Scientist: The target is the global DNA-binding transcriptional dual regulator from Legionella feeleii: MSPVTETKSQSLMENNSFAQAIESEIRRFEKHDGISLYGLIMETVERALLQTIMNKCLYNQSRAARMLGLSRTNLRLKLRHYFGDKYFKGQVQL

The starting nanobody, numbered sequentially along its chain, is: QVQLVESGGGLVQPGRSLRLSCAASGYDFDSLFLAWYRQAPGKQRELVASISILGRTGYADSVKGRFTISRDNGKNTVYLQMNSLKPEDTAVYYCNVVLFSYWGQGTQVTVSS

Folding the sequences together gives this model.
């Protein structure tokens, strides 16, 4: 079945650019002690995702949790972990 | 878009200390995973120390126990405290934002008798 989904040859650019950045950091951090490489990548991405979604949802935690596919409890644990009290001061409902 | 400016380099005798600073601007500093690299003449640039978004630190074996990386998010600055300096530490030291290839221009550290 030659490319019934003829659009997929272009996905290589998207995947290759991010994968190349990760590969480069793996090489640089290969013998570096004290930093989990998994944590480095996942913390960076997760913090950016959470901050972006909270802004998009106008700081409504229930709405953000639904968009992310997380329980509200799990979202709140992650928000506390990355941002401390930022999203818990005077909880705003819009 | 991120701008990084290193300072604090100089000429010192073996056994002495220096503190390097890297001031960042143009982005949310609290979101940056930062590292110090160094490059001696004729050698490859090598990772020296790193500090995560959450403040976890990592070090190359050659500097453990002598160098300390830290960050002050209130001043948008990352530091490298370098104690017990050796001639082998002579290099240009660079600040870097991990994953995004933003680099400073470097600051020279020379350790010689």
């Amino acid at each position: 079945m030659s490319p019934v989904t003829e659009t997929k040859s272009q996905s290589l650019m998207e995947n290759n650019s991010f994968a190349q950045a990760i590969e480069s950091e793996i090489r640089r951090f290969e013998k570096h002690d004290g930093i989990s490489l998994y944590g480095l990548i996942m913390e960076t991405v997760e913090r950016a995702l959470l901050q972006t979604i909270m802004n998009k949802c106008l700081y409504n935690q229930s709405r953000a949790a639904r968009m992310l596919g997380l329980s509200r409890t799990n979202l709140r644990l992650k928000l506390r972990h990355y941002f401390g009290d930022k999203y818990f001061k005077g909880q705003v409902q819009l | 878009q991120v701008q990084l400016v290193e300072s604090g380099g100089g000429l010192v005798q073996p056994g002495r200390s220096l503190r390097l600073s890297c001031a960042a601007s143009g982005y949310d500093f609290d979101s940056l995973f930062l590292a110090w690299y160094r490059q001696a003449p004729g050698k490859q640039r090598e990772l020296v120390a790193s500090i995560s978004i959450l403040g976890r630190t990592g070090y190359a074996d050659s500097v453990k126990g002598r160098f300390t990386i830290s960050r002050d998010n209130g001043k948008n600055t990352v530091y490298l405290q370098m104690n017990s300096l050796k001639p082998e530490d002579t290099a240009v030291y660079y600040c870097n934002v991990v994953l995004f290839s933003y680099w400073g221009q470097g600051t020279q550290v020379t350790v010689s008798s």

Colleague: All the structures and binding outcomes here come from a prediction model rather than from measurement.

Scientist: What happens with D30E in CDR1, plus I53K and G58I in CDR2?

Colleague: Computed binding goes down, and the model cannot place the binder reliably. In the parent, Ile53 rests against target Thr44 and Arg47, where lysine might suffer charge repulsion. Gly58 hydrogen-bonds through its backbone to target His32, while Asp30 only grazes target Arg47.

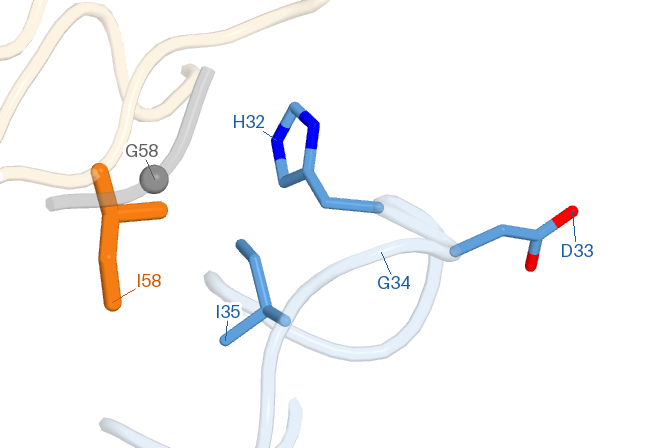
G58I near target His32 and Asp33, with the old side chain gray, the new one orange and target residues blue. Throughout, dashed lines are the polar contacts of just the one model drawn; only those that persist from model to model count as bonds in the text.

Scientist: What about S31T with G58L?

Colleague: That variant underperforms in silico, with no dependable pose. The parent's Ser31 hydrogen-bonds to target Arg47. Threonine keeps a hydroxyl, so I suspect leucine crowding the backbone contact at 58, though neither edit is tested alone.

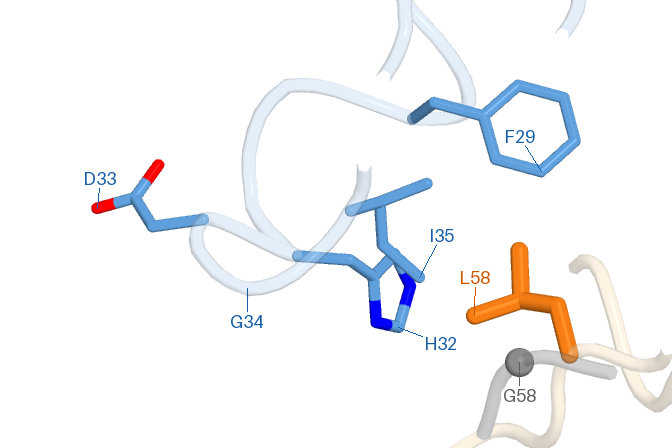
G58L near target Phe29, His32 and Ile35.

Scientist: And F33R, R56K and Y59A?

Colleague: It is a poorer predicted binder, and its placement is uncertain. Phe33 in CDR1 lies against target Phe29, Ile35 and Leu40, a greasy patch that probably disfavors a charge. The CDR2 edits alter Arg56, salt-bridged to target Glu43, and Tyr59, whose backbone bonds to target His32 and Asp33.

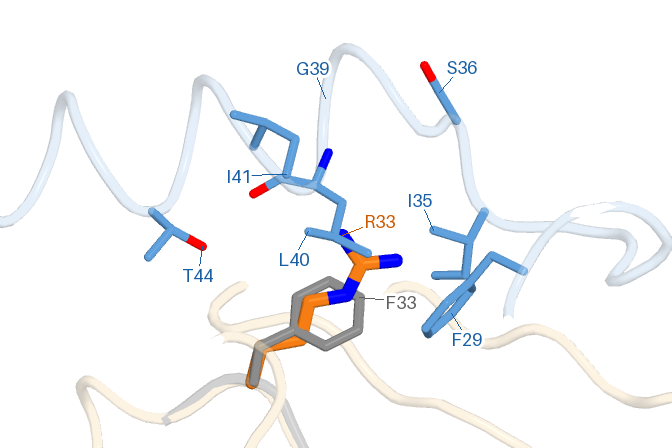
F33R overlaid on the parent's pose, near target Phe29, Ile35 and Leu40.

Scientist: How do T57F, G58W and V98Y fare?

Colleague: They are inferior by the score, and no trustworthy pose emerges. Thr57 only skims the target loop from Asp33 to Ile35, but Val98 in CDR3 nestles against target Glu25, Phe29 and Leu40. Three new aromatic side chains may be too much bulk.

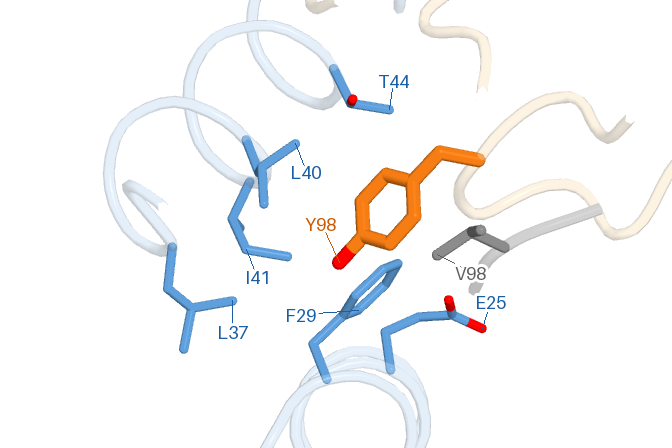
V98Y near target Glu25, Phe29 and Leu40.

Scientist: Suppose the edits are I53S and L54F.

Colleague: Computed binding falls, without a reliable pose. Serine offers less nonpolar surface to target Thr44 and Arg47, and phenylalanine may fit badly where Leu54 meets target Glu43, His81 and Tyr82.

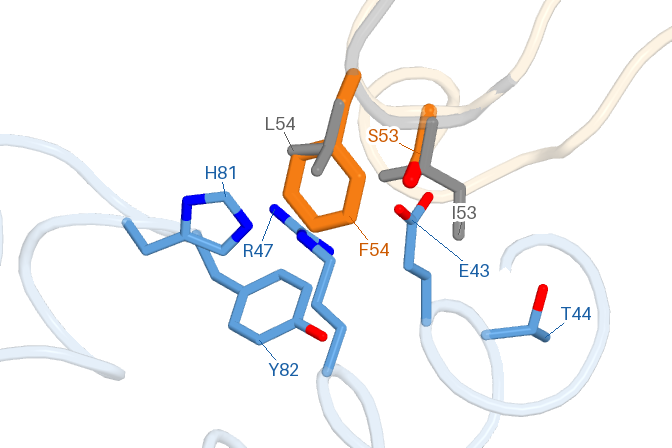
L54F and I53S overlaid on the parent's pose, near target Glu43, Thr44, Arg47 and Tyr82.

Scientist: What does S31T do alongside L54A and R56N?

Colleague: The combination underperforms in silico and cannot be placed with confidence. Alanine trims away much of Leu54's packing surface, and neutral asparagine cannot form Arg56's salt bridge to target Glu43. Either could matter, as could disturbing Ser31's bond to target Arg47.

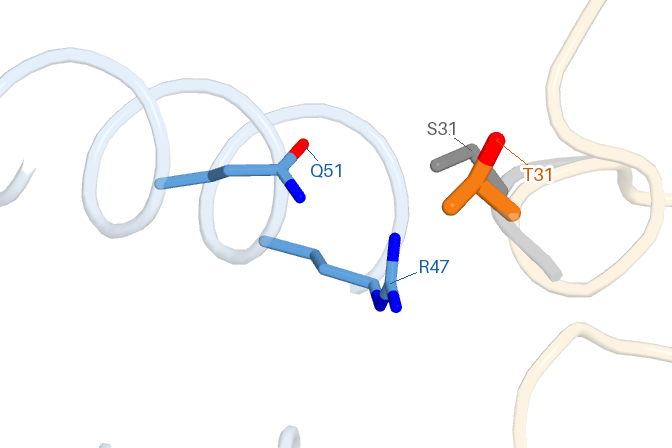
S31T overlaid on the parent's pose, near target Arg47 and Gln51.

Scientist: And D28L, S31G and F33L, all in CDR1?

Colleague: Another poorer predicted binder with an unresolved pose, so the starting design remains the parent. These edits remove the Asp28 carboxylate and Ser31 hydroxyl, both partners of target Arg47, which plausibly costs binding. Leucine also replaces the ring lying against the target's hydrophobic patch.

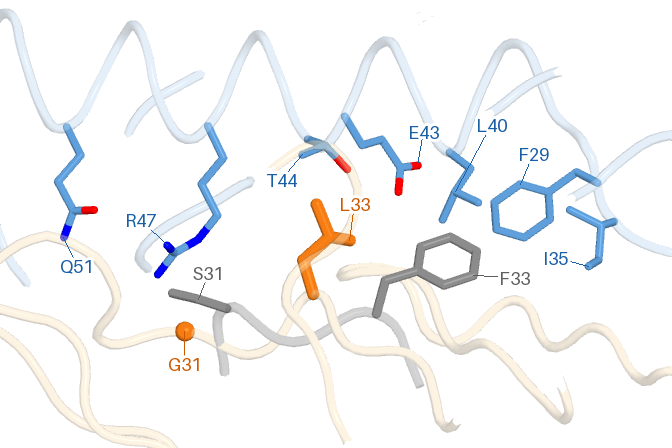
F33L and S31G near target Phe29, Leu40 and Arg47.

Scientist: What about S50V and I53V in CDR2, with S101D in CDR3?

Colleague: Computed binding goes up, and this becomes the parent. Val50 keeps Ser50's contact with target Phe29 but loses His32. The smaller Val53 retains target Thr44 and Arg47 and adds Glu43. Asp101 just reaches target Arg28, an opposite charge, where serine had no steady contact.

The binder also shifts: Phe33 leaves target Phe29 and Ile35, and Gly58 loses its bond to target His32. The gain may reflect this reseating, but no single edit can be credited.

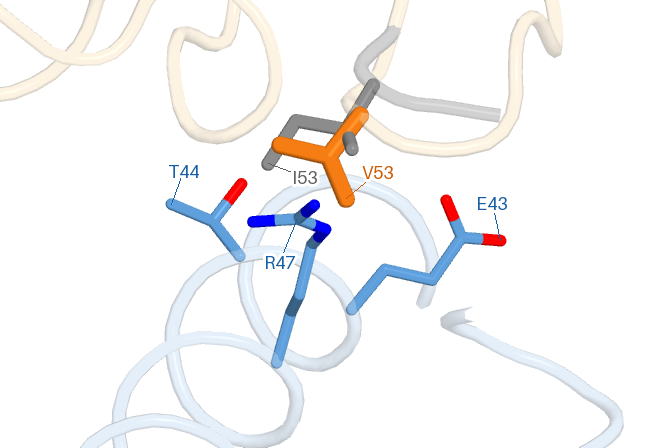
I53V near target Glu43, Thr44 and Arg47.

Scientist: From there, what do D30S and F33S do?

Colleague: They outperform the parent in silico and carry forward. Position 30 still only brushes target Arg47. Phe33 lay against target Leu40, Ile41 and Thr44; Ser33 keeps the Leu40 contact and hydrogen-bonds to its backbone and to Thr44.

Elsewhere, Val50 gains target Leu40, Val53 gains Tyr82, and Leu99 trades packing against target Glu25 for Phe18. I infer that a small polar residue lets the binder settle closer to the helix.

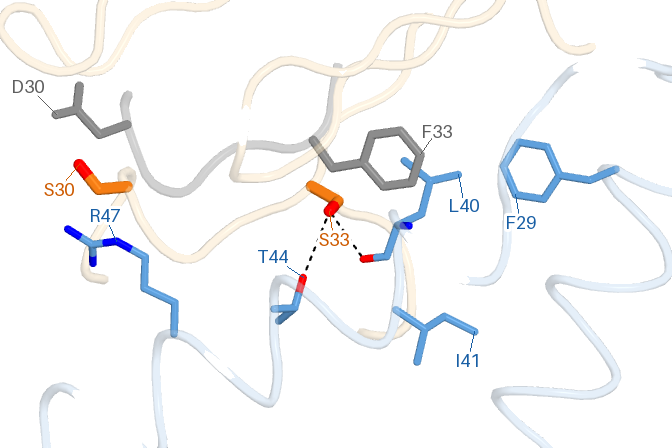
F33S and D30S near target Leu40, Thr44 and Arg47.

Scientist: How about V50I with Y59W?

Colleague: That is a much poorer predicted binder. Ile50 meets target Phe29 and Leu40 just as valine does. Tyr59 hardly reached target Ile35, whereas Trp59 contacts Asp33 and Gly34 and bonds to Asp33's backbone. Ser30 and Ser31 gain hydrogen bonds too, but Ser33 loses its hold on target Leu40, and framework Leu47 leaves target Phe29. Those losses may outweigh the additions.

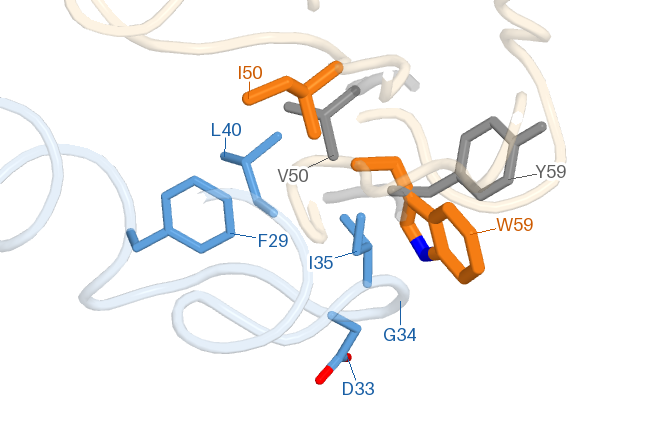
V50I and Y59W near target Phe29, Asp33, Gly34 and Leu40.

Scientist: And S33Y with L54Q?

Colleague: Computed binding drops sharply, and no credible pose remains. Tyrosine is probably too long to reproduce Ser33's bonds to target Leu40 and Thr44. Glutamine puts a polar group where Leu54 leans on target Glu43, His81 and Tyr82.

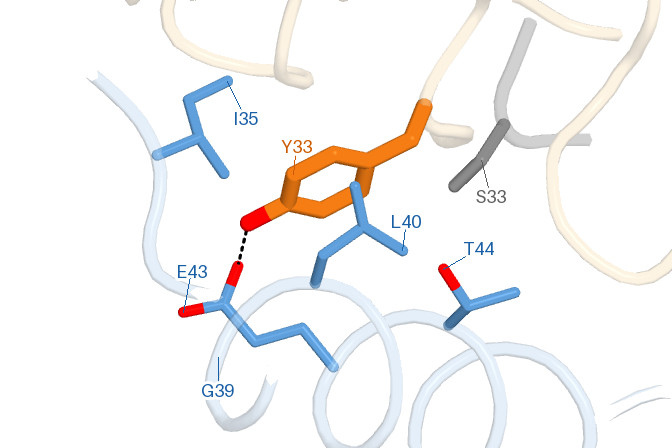
S33Y near target Leu40, Glu43 and Thr44.

Scientist: What follows from D28Y, V53F and G58S?

Colleague: The result is far inferior by the score, with its position left uncertain. Tyrosine cannot replace Asp28's salt bridge to target Arg47, and phenylalanine may overfill Val53's place among target Glu43, Thr44, Arg47 and Tyr82. Gly58 has only a marginal contact with target Ile35 in this parent.

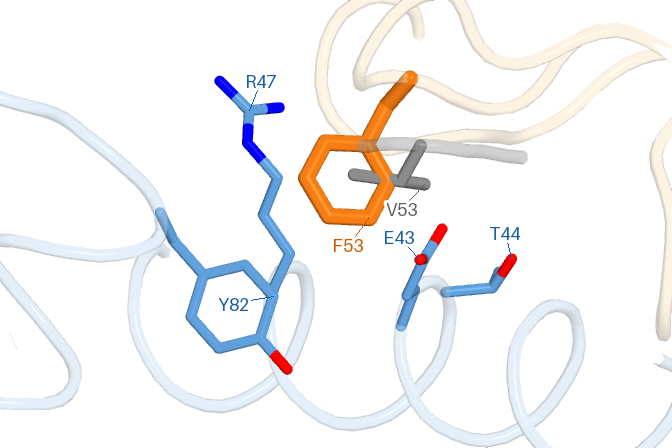
V53F near target Glu43, Thr44, Arg47 and Tyr82.

Scientist: What about S30P with V50S?

Colleague: This is a better predicted binder and becomes the parent. Pro30 sits against target Arg47, which serine only grazed, and may stiffen CDR1. Restored Ser50 keeps valine's contacts with target Phe29 and Leu40, so valine seems unnecessary there. Ser31 gains a backbone hydrogen bond to target Thr44, while Ser33 and Phe100 lose their contacts with that residue.

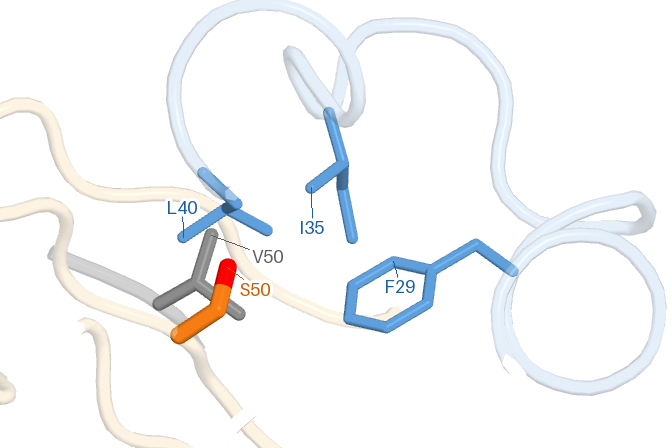
V50S near target Phe29, Ile35 and Leu40.

Scientist: How do G58M and L99F compare?

Colleague: They underperform badly in silico. Met58 reaches beyond target Ile35 to Phe29 and Ser36. Phe99 keeps Leu99's contact with target Ala21 and its backbone bond to Glu25, loses Phe18, and adds Ile22, Ile41 and Thr44.

However, Ser31 and Val53 lose their backbone bonds to target Thr44 and Glu43, and Ser33 no longer nestles against Leu40, though it regains its Thr44 bond. The added bulk may disturb the fit along that helix.

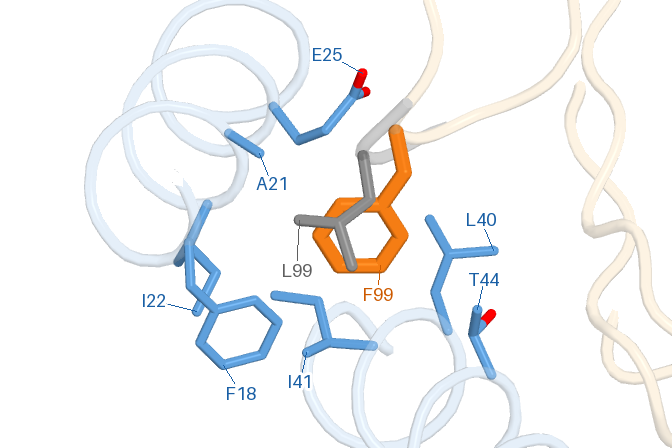
L99F near target Phe18, Ala21, Ile22 and Glu25.

Scientist: And L99D with Y102F, both in CDR3?

Colleague: Computed binding goes down steeply, with no reliable placement. Aspartate brings a negative charge to Leu99's site, beside hydrophobic Phe18 and Ala21 and acidic Glu25 on the target. That seems the likelier cause, since Tyr102 scarcely meets target Ser9.

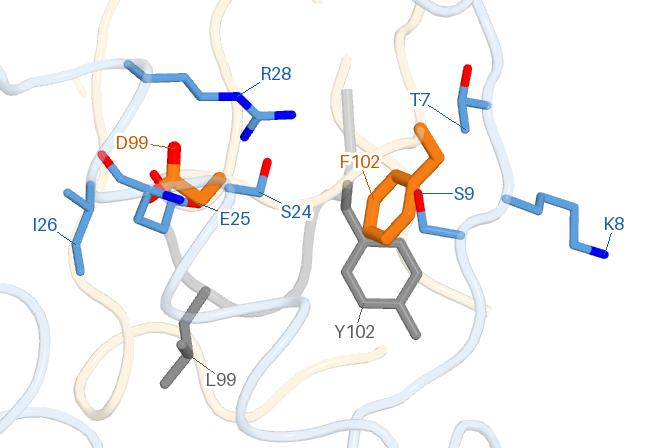
L99D and Y102F overlaid on the parent's pose, near target Ser9, Glu25 and Arg28.

Scientist: What about S31D, G58L and Y102D?

Colleague: It is a far poorer predicted binder, and the pose is unresolved. Ser31 bonds to target Thr44 and Arg47. Aspartate might seem suited to that arginine, but Asp28 already pairs with it, so the two acids could repel. Gly58 and Tyr102 make only glancing contacts, and the cause stays unclear.

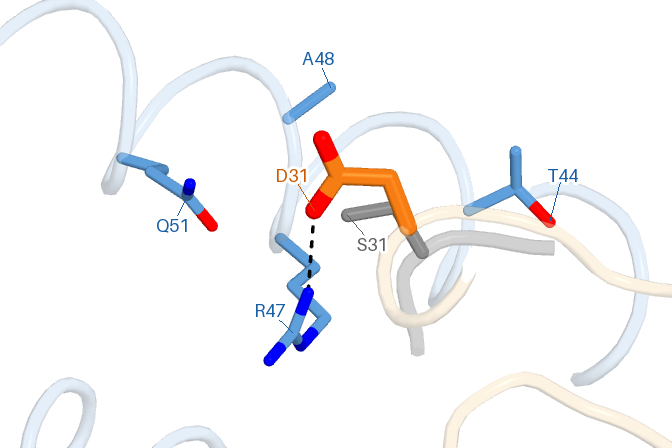
S31D near target Thr44, Arg47 and Gln51.

Scientist: Which design comes out best overall?

Colleague: The one carrying D30P, F33S, I53V and S101D relative to the start. It is a far better predicted binder, with a confidently modelled interface: QVQLVESGGGLVQPGRSLRLSCAASGYDFPSLSLAWYRQAPGKQRELVASISVLGRTGYADSVKGRFTISRDNGKNTVYLQMNSLKPEDTAVYYCNVVLFDYWGQGTQVTVSS

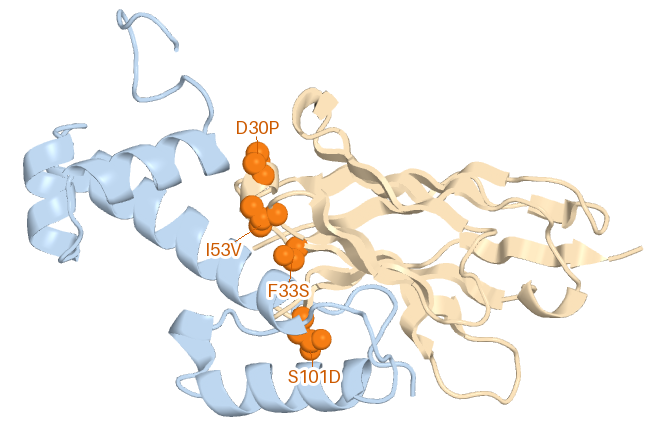
The whole final complex, with the target pale blue, the binder pale orange and side chains that differ from the start as orange spheres.

Scientist: So what does this target want from a binder?

Colleague: The predictions favor a close fit along the target helix from Leu40 to Arg47. That means small polar side chains at binder positions 31, 33, 50 and 52, proline at 30, and modest hydrophobics at 53 and 54, whose backbones bond to target Glu43. Three salt bridges frame the site: binder Asp28 to target Arg47, Arg56 to Glu43, and Asp101 to Arg28. Nonpolar contacts complete it, with binder Leu47 on target Phe29, Val98 on Glu25, Leu99 on Phe18 and Ala21, and Phe100 on Leu12.

They disfavor large side chains at 33 and 53, charge or extra bulk at 99, and replacing Asp28, Ser31, Leu54, Arg56 or Gly58. Every edit comes in a combination, so these preferences are inferences, but added contacts do not appear to compensate for a weaker hold on that helix.